Biochemist: The surface this nanobody covers combines a strand, a helical face and nearby loops of the target, a HicB-like antitoxin domain protein from a toxin-antitoxin system.

The target sequence is MIRTYQYYAIFNFAEDGINVTFPDLPGCITCGDSVDEALLMAKEALELFLDGEPVEDIPPPQWLMPELLNLKDKAYLIEASITYY

The starting nanobody is QVQLVETGGGLVQAGGSLRLSCATSGFTGYIFNAGWYRQAPGKERELVASIYALGNTRYADSVKGRFTISRDNAKNTISLEMNSLKPDDTAVYYCNIIYKGRGYGENWGQGTQVTVSS

Folding the sequences together gives this model.
Amino acid sequence: MIRTYQYYAIFNFAEDGINVTFPDLPGCITCGDSVDEALLMAKEALELFLDGEPVEDIPPPQWLMPELLNLKDKAYLIEASITYY
Amino acid sequence: QVQLVETGGGLVQAGGSLRLSCATSGFTGYIFNAGWYRQAPGKERELVASIYALGNTRYADSVKGRFTISRDNAKNTISLEMNSLKPDDTAVYYCNIIYKGRGYGENWGQGTQVTVSS
């Protein structure tokens, strides 16, 4: 069975790259050198973060509309596909 | 109880090399992010290098090309190879992890002094 999960990621554009965080998932973080790379890393990190968690332990997304972003920040909706056997 | 122990600091001449090591213990699950930070007297702590669960890395511009972060998951250690050291690299170096098991946690080491003489 495959379930999909969607969470917003915050991309912080710093001098040395793009920092990726998930407001609803403290500790789920990664980075990339371009938006395209950061999108791929965000998806893979999110899937790794959720993999092996029982469905009942996965926090629901509550950060649905980014209201306060740093001038260097953008929000992207990231989809994870988790396979349950 | 989660513990992080830094070793490998010391006094070195400019142009020299050091290898810092951070032994981690007392948690279960993944290290999702590991990093080295430094703080010189009178300055704020700054990121030096990070390595993420997927193996991607991030370096401060001031150390790119000179420092290399690595992780050994079998030994639960994080290392920082520091080459071409400069006096400006003088600081206390701290390791940090973010881990995920039943929940998530963040922990810091107590630090190791690196002193680079001219």
């Amino acid at each position: 069975m495959i379930r999909t999960y969607q969470y917003y990621a915050i991309f912080n554009f710093a001098e040395d790259g793009i920092n990726v965080t998930f407001p609803d998932l403290p500790g789920c973080i990664t980075c990339g050198d371009s938006v395209d790379e950061a999108l791929l890393m965000a998806k893979e990190a999110l899937e790794l973060f959720l993999d092996g968690e029982p469905v009942e332990d996965i926090p629901p997304p509550q950060w649905l509309m980014p209201e306060l972003l740093n001038l260097k920040d953008k929000a992207y909706l990231i989809e994870a596909s988790i396979t349950y056997y | 109880q989660v513990q992080l122990v830094e070793t490998g600091g010391g006094l070195v001449q400019a142009g020299g090399s050091l290898r810092l090591s951070c032994a981690t213990s007392g948690f279960t699950g993944y290290i999702f992010n590991a990093g080295w930070y430094r703080q010189a007297p009178g300055k704020e702590r700054e990121l030096v290098a990070s390595i993420y669960a997927l193996g991607n890395t991030r370096y401060a511009d001031s150390v790119k090309g000179r420092f290399t972060i690595s992780r050994d998951n079998a030994k639960n250690t994080i290392s920082l190879e520091m080459n071409s050291l400069k006096p400006d690299d003088t600081a206390v170096y701290y390791c940090n992890i973010i881990y995920k098991g039943r929940g998530y946690g963040e922990n810091w080491g107590q630090g190791t002094q690196v002193t680079v003489s001219s």

Numbering runs sequentially along each chain, without an antibody scheme. How do they meet?

Structural biologist: All structures and effects on binding here come from prediction, not from laboratory measurement. The binder's CDR2 lies against target strand residues I29 to C31 and helical M41, E44 and A45. CDR1 reaches the target's L48 and F49, and CDR3 its loops at P26, G27 and E53.

Biochemist: The first round changes the binder's Y to R at position 30, R to G at position 102 and Y to G at position 104. What happens?

Structural biologist: The combination is predicted to improve binding and becomes the parent sequence. R30 rests against target L48 as the tyrosine did. In CDR3, position 102 has no lasting contact either way, and G104 gives up target P26 and G27, but K100 gains a hydrogen bond to the target's F49 backbone. The glycines may let the loop settle differently, though no substitution is isolated.

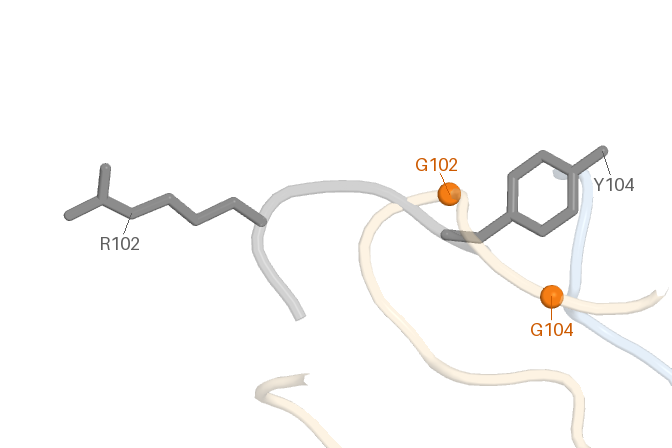
R to G at position 102 and Y to G at position 104, with the old binder overlaid on the new pose, old side chains gray and new orange; target residues, blue in these close-ups, are too distant to appear. Only one of the repeated predictions is pictured each time, with dashes for its possible hydrogen bonds; the text follows the consensus of the predictions, so the two can differ.

Biochemist: What about A to Y at position 53 and T to G at position 57?

Structural biologist: They are expected to reduce affinity sharply, with no reliable placement of the binder. These CDR2 residues only graze target L48 and C31, so lost contacts explain little. Tyrosine might crowd the helix, or glycine loosen the loop.

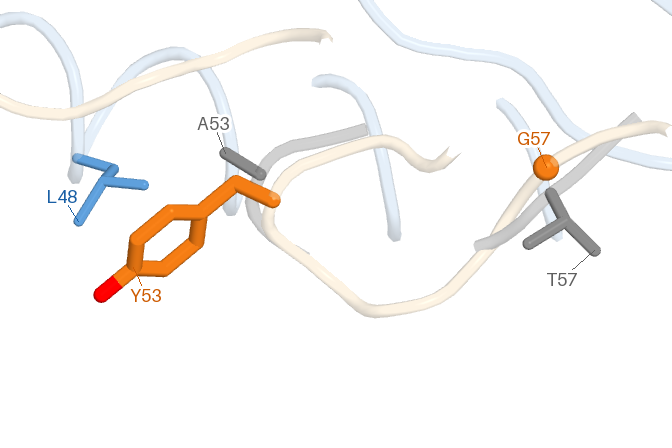
A to Y at position 53 and T to G at position 57, with target L48.

Biochemist: And Y to P at position 52, N to K at position 56 and Y to H at position 59?

Structural biologist: These are predicted to impair binding severely, leaving the pose uncertain. In the parent sequence, Y52 covers target I29, T30 and C31, while N56 hydrogen-bonds to T30 and the C31 backbone. Proline lacks that broad ring, and lysine cannot accept hydrogen bonds. Y59 merely brushes target D16.

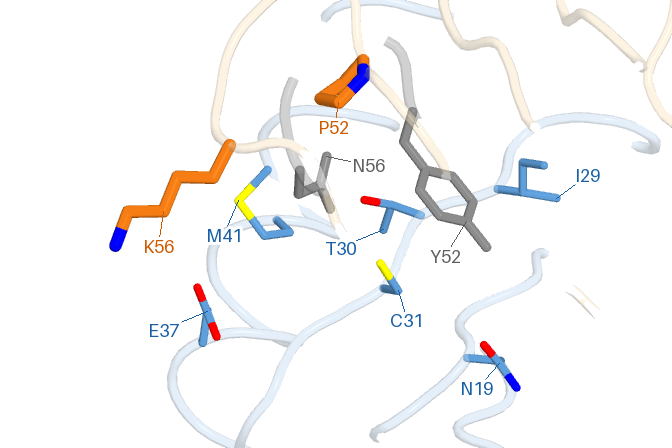
Y to P at position 52 and N to K at position 56, near target I29, T30 and C31.

Biochemist: Next come R to E at position 30, F to D at position 32 and Y to L at position 52.

Structural biologist: A large drop in affinity is expected, and no dependable complex emerges. The binder's F32 normally nestles among target C28, A45, L48 and F49. A charge would probably be costly in that greasy spot, although the L48 contact at 30 and the strand contact at 52 are also altered.

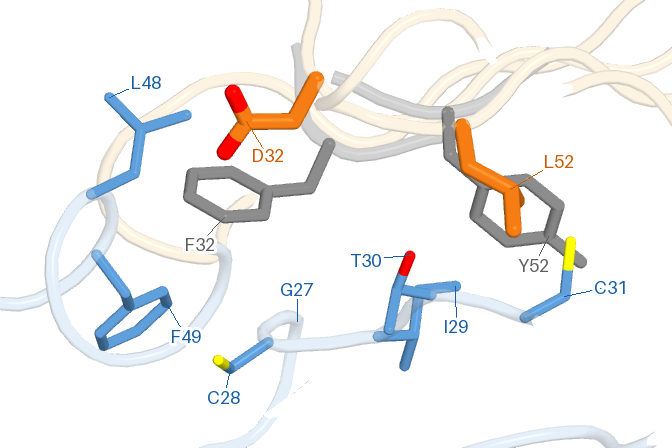
F to D at position 32 and Y to L at position 52, overlaid on the earlier pose near target I29, L48 and F49.

Biochemist: How about F to I at position 32, L to W at position 54 and N to F at position 56?

Structural biologist: This set is predicted to impair binding greatly, with no trustworthy pose. The binder's L54 fits against target M41, E44 and A45, where tryptophan may be too bulky. Phenylalanine cannot make N56's hydrogen bonds, and isoleucine lacks F32's flat ring.

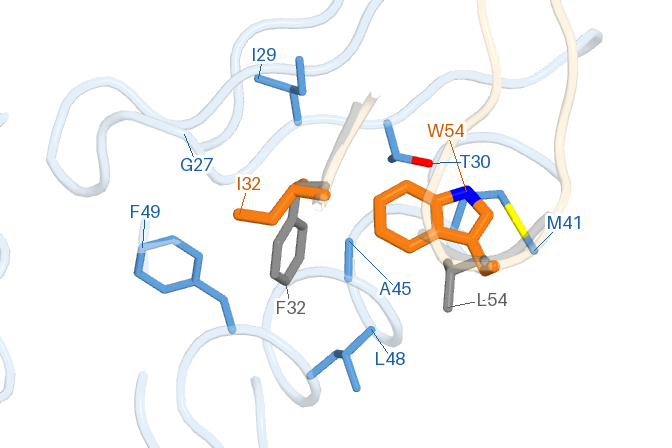
F to I at position 32 and L to W at position 54, overlaid on the earlier pose near target M41, A45 and F49.

Biochemist: Then Y to I at position 52 with L to E at position 54?

Structural biologist: The pair is expected to reduce affinity steeply, and placement is unresolved. Glutamate would replace leucine's helical packing with a negative charge near target E44, while isoleucine would probably cover less of the strand.

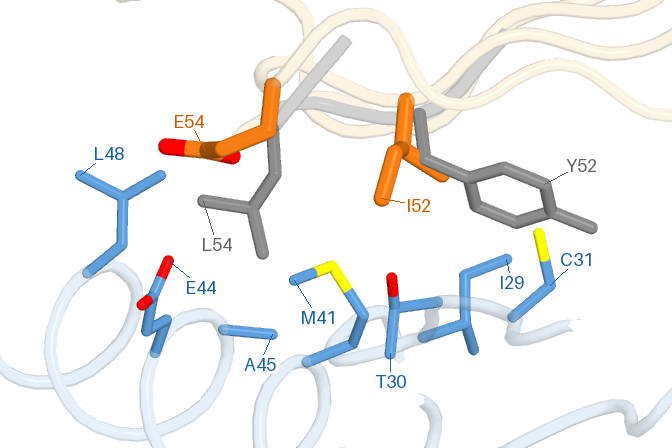
Y to I at position 52 and L to E at position 54, overlaid on the earlier pose near target I29, M41 and E44.

Biochemist: Suppose we take R to Y at position 30, Y to V at position 52 and L to V at position 54.

Structural biologist: Again, binding is predicted to be badly impaired, without a credible pose. Position 30 regains its starting residue, which touched target L48, so suspicion falls on the valines. They may be too short to reach strand and helix.

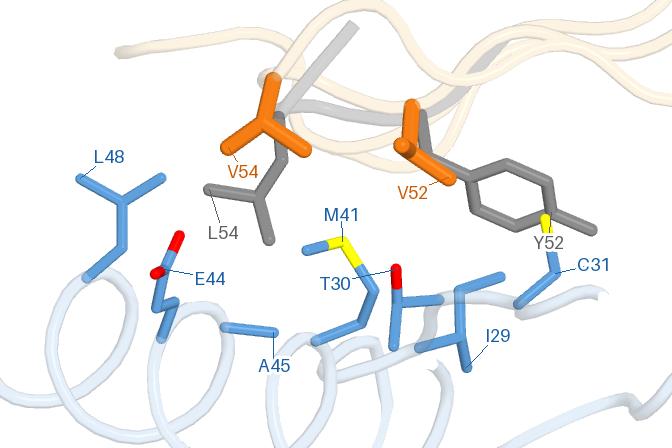
Y to V at position 52 and L to V at position 54, overlaid on the earlier pose near target I29, M41 and A45.

Biochemist: What of Y to N at position 52 and L to Q at position 54?

Structural biologist: Expect much reduced affinity, with the binder's position undetermined. Polar amides replace side chains that cover target I29 and M41, and burying an amide without hydrogen-bond partners is generally unfavorable.

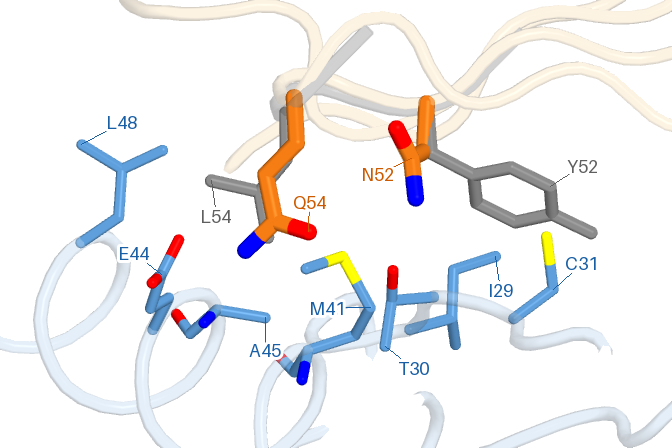
Y to N at position 52 and L to Q at position 54, overlaid on the earlier pose near target I29, T30 and M41.

Biochemist: And R to Y at position 30 with Y to D at position 59?

Structural biologist: This is predicted to impair binding. Y30 keeps the contact with target L48 and adds a hydrogen bond to its backbone, while D59 skims target D16 as the tyrosine did. The binder's K64 now forms a salt bridge with D16, but its D61 also approaches that acid. Repulsion may outweigh the gains.

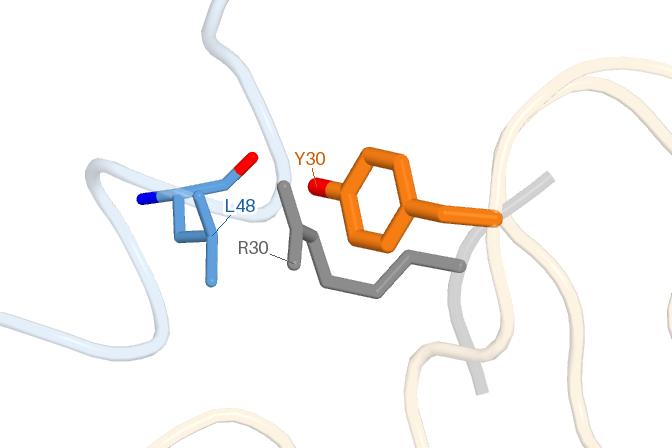
R to Y at position 30, beside target L48.

Biochemist: Now R to L at position 30 and N to Q at position 56?

Structural biologist: Together they are expected to enhance affinity, giving a new parent sequence. L30 lies against target L48, a natural hydrophobic match. The longer Q56 retains both hydrogen bonds, to target T30 and the C31 backbone. Elsewhere, the binder's G101 gains a backbone-to-backbone hydrogen bond with target P26, and R58 loses its bond to target N19. Either substitution could be responsible.

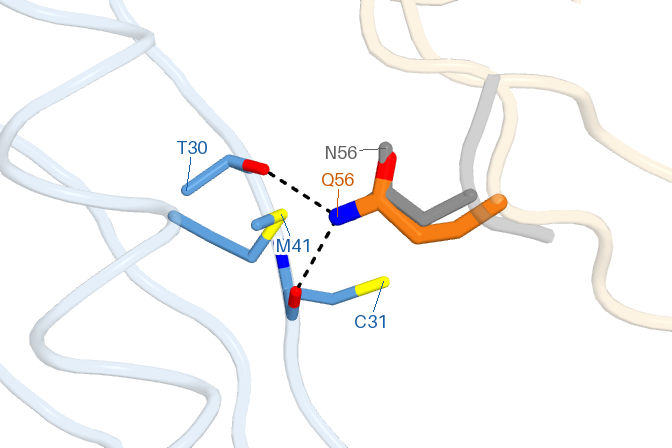
N to Q at position 56, with target T30, C31 and M41.

Biochemist: From there, what about F to S at position 32, Y to H at position 52 and G to N at position 101?

Structural biologist: A major reduction in affinity is expected, with no convincing pose. Serine cannot fill F32's hydrophobic site, and histidine offers the strand a smaller, more polar ring. Asparagine might also disturb the backbone geometry behind G101's bond to target P26.

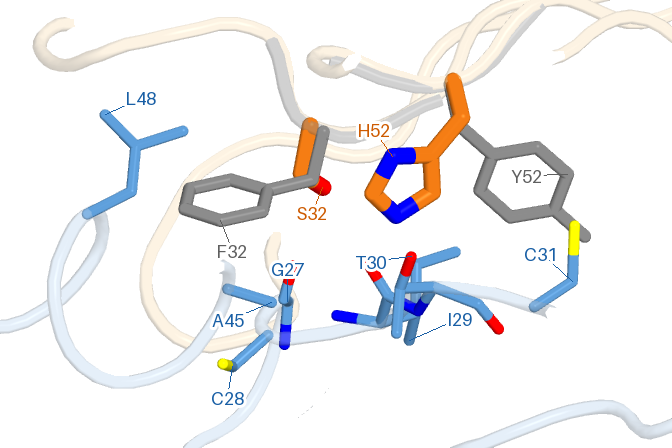
F to S at position 32 and Y to H at position 52, overlaid on the earlier pose near target C28, I29 and L48.

Biochemist: And F to V at position 32 with R to V at position 58?

Structural biologist: They are predicted to impair binding heavily. V32 reaches only target I29, whereas phenylalanine touched G27, C28, A45, L48 and F49. V58 just grazes target D16, losing arginine's contact with C31 and its salt bridge to D33. Q56 picks up target M41, but CDR3 loses the I98 contact with target G27 and the G101 bond to P26. Shortening both side chains seems to unsettle the wider interface.

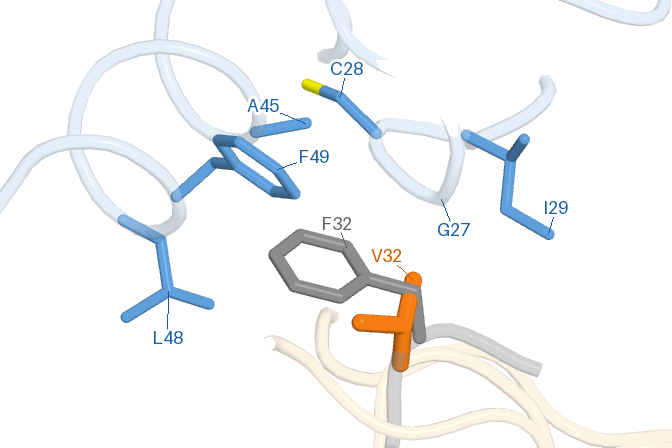
F to V at position 32, with target I29, A45, L48 and F49.

Biochemist: How do Y to T at position 52 and K to W at position 100 fare?

Structural biologist: Affinity is expected to be greatly reduced, and the docking is unreliable. The binder's K100 lies along target F49, hydrogen-bonds to its backbone and forms a salt bridge with E53. Tryptophan cannot supply that charge, and threonine would cover little of the strand.

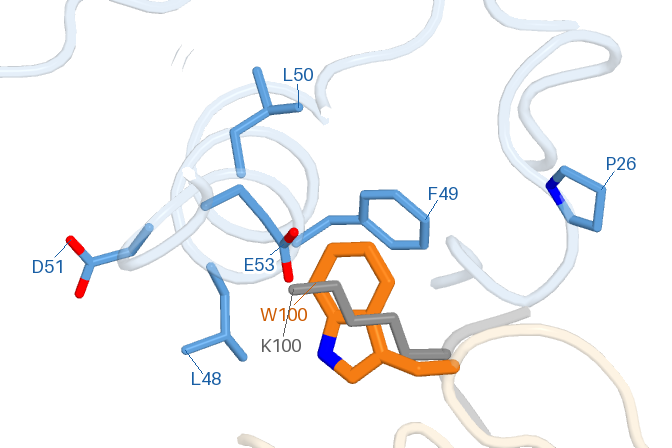
K to W at position 100, overlaid on the earlier pose near target F49 and E53.

Biochemist: Consider F to S at position 32, Y to F at position 52 and L to Y at position 54.

Structural biologist: The prediction is severely impaired binding, without a settled pose. F52 keeps a ring for the strand, so the likelier causes are an emptied hydrophobic site at 32 or crowding of the target helix at 54.

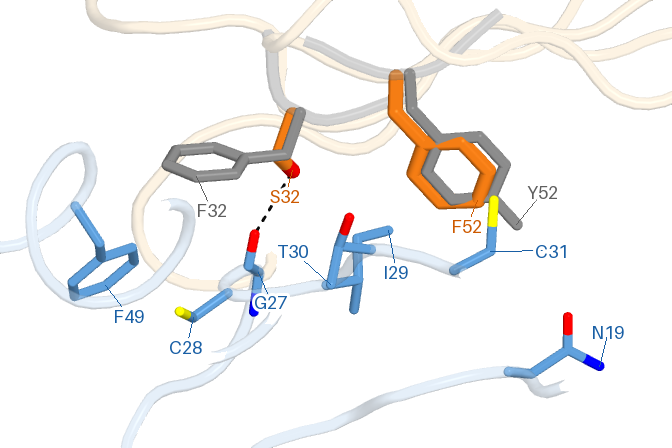
F to S at position 32 and Y to F at position 52, near target I29, C31 and F49.

Biochemist: What follows from Y to E at position 52, I to V at position 98 and Y to F at position 99?

Structural biologist: They are expected to reduce affinity markedly, leaving the arrangement in doubt. The CDR3 changes are conservative: I98 touches target G27 and I29, and Y99 only skirts P26 and G27. Trading the strand-covering ring for a charge looks more disruptive.

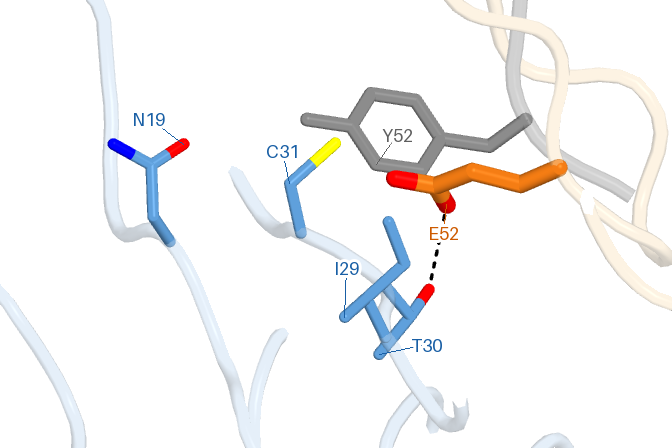
Y to E at position 52, with target N19, I29, T30 and C31.

Biochemist: And A to V at position 53, K to N at position 100 and G to L at position 102?

Structural biologist: That is predicted to impair binding. V53 meets target L48 more fully, and R58 gains contact with target D16. However, N100 keeps only its packing against target F49, losing the hydrogen bond and the E53 salt bridge. L102 loses glycine's faint contacts, and G101's bond to target P26 disappears. The CDR3 losses probably dominate.

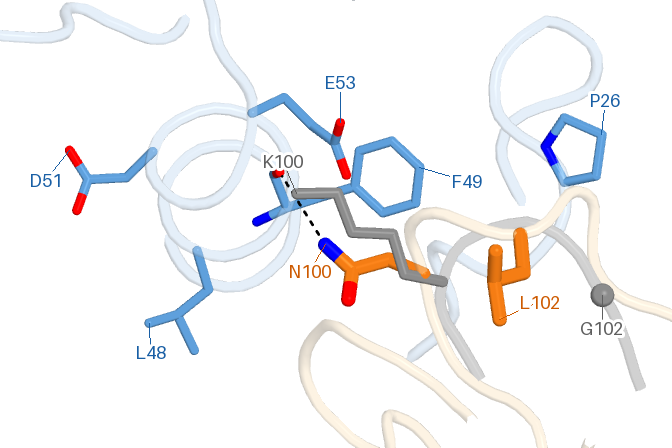
K to N at position 100 and G to L at position 102, near target P26, F49 and E53.

Biochemist: What about F to A at position 32, L to A at position 54 and K to R at position 100?

Structural biologist: A steep reduction in affinity is expected, with no secure placement. Arginine preserves the charge facing target E53, but the alanines remove most of two side chains that grip the target helix, which seems the more probable cause.

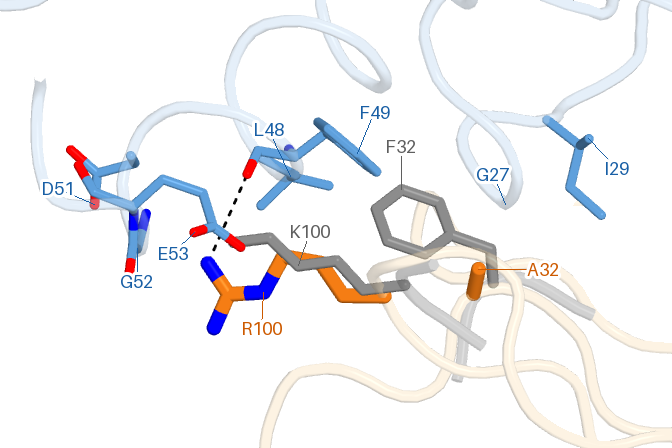
F to A at position 32 and K to R at position 100, near target L48, F49 and E53.

Biochemist: Then Y to F at position 52, Q to H at position 56 and R to D at position 58?

Structural biologist: These are predicted to impair binding drastically, and the pose is unclear. Aspartate would put a like charge where R58 pairs with target D33, and histidine may miss Q56's two hydrogen bonds. The cost of removing Y52's hydroxyl cannot be separated out.

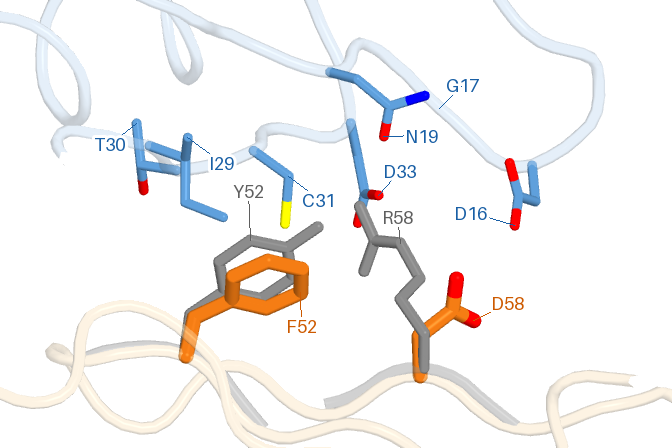
Y to F at position 52 and R to D at position 58, overlaid on the earlier pose near target D16, C31 and D33.

Biochemist: Which design is best overall?

Structural biologist: The parent sequence from round ten, carrying L30, Q56, G102 and G104. It is predicted to bind far better than the start, with a confidently modelled interface.

Its sequence is QVQLVETGGGLVQAGGSLRLSCATSGFTGLIFNAGWYRQAPGKERELVASIYALGQTRYADSVKGRFTISRDNAKNTISLEMNSLKPDDTAVYYCNIIYKGGGGGENWGQGTQVTVSS

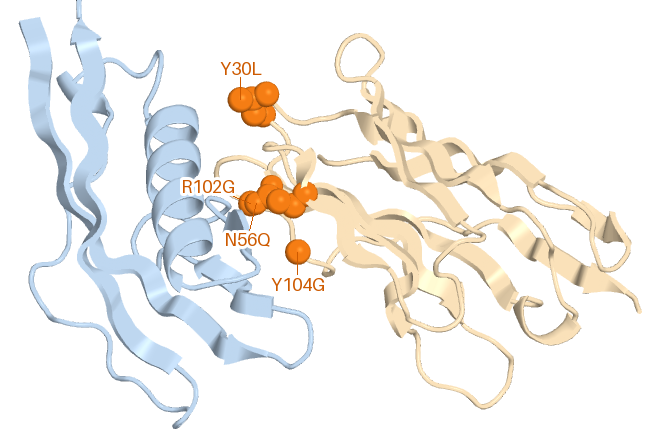
The final complex, with the target pale blue, the binder pale orange and side chains that differ from the start as orange spheres.

Biochemist: So what does this target want from a binder?

Structural biologist: The predictions favor a hydrophobic center: F32 against target A45, L48 and F49, Y52 across the I29 to C31 strand, and L54 beside M41 and A45. Around it, they favor leucine at 30 against target L48, an amide at 56 for T30 and C31, R58 and K100 facing target D33 and E53, and a glycine-rich CDR3 whose backbone reaches P26.

They argue against shrinking or charging the central residues, adding bulk at 53 or 54, and placing acids near target D16 or D33. Every variant replacing binder residue 32, 52 or 54 is predicted to bind far worse, but these substitutions always come with others, so each position's individual role remains an inference.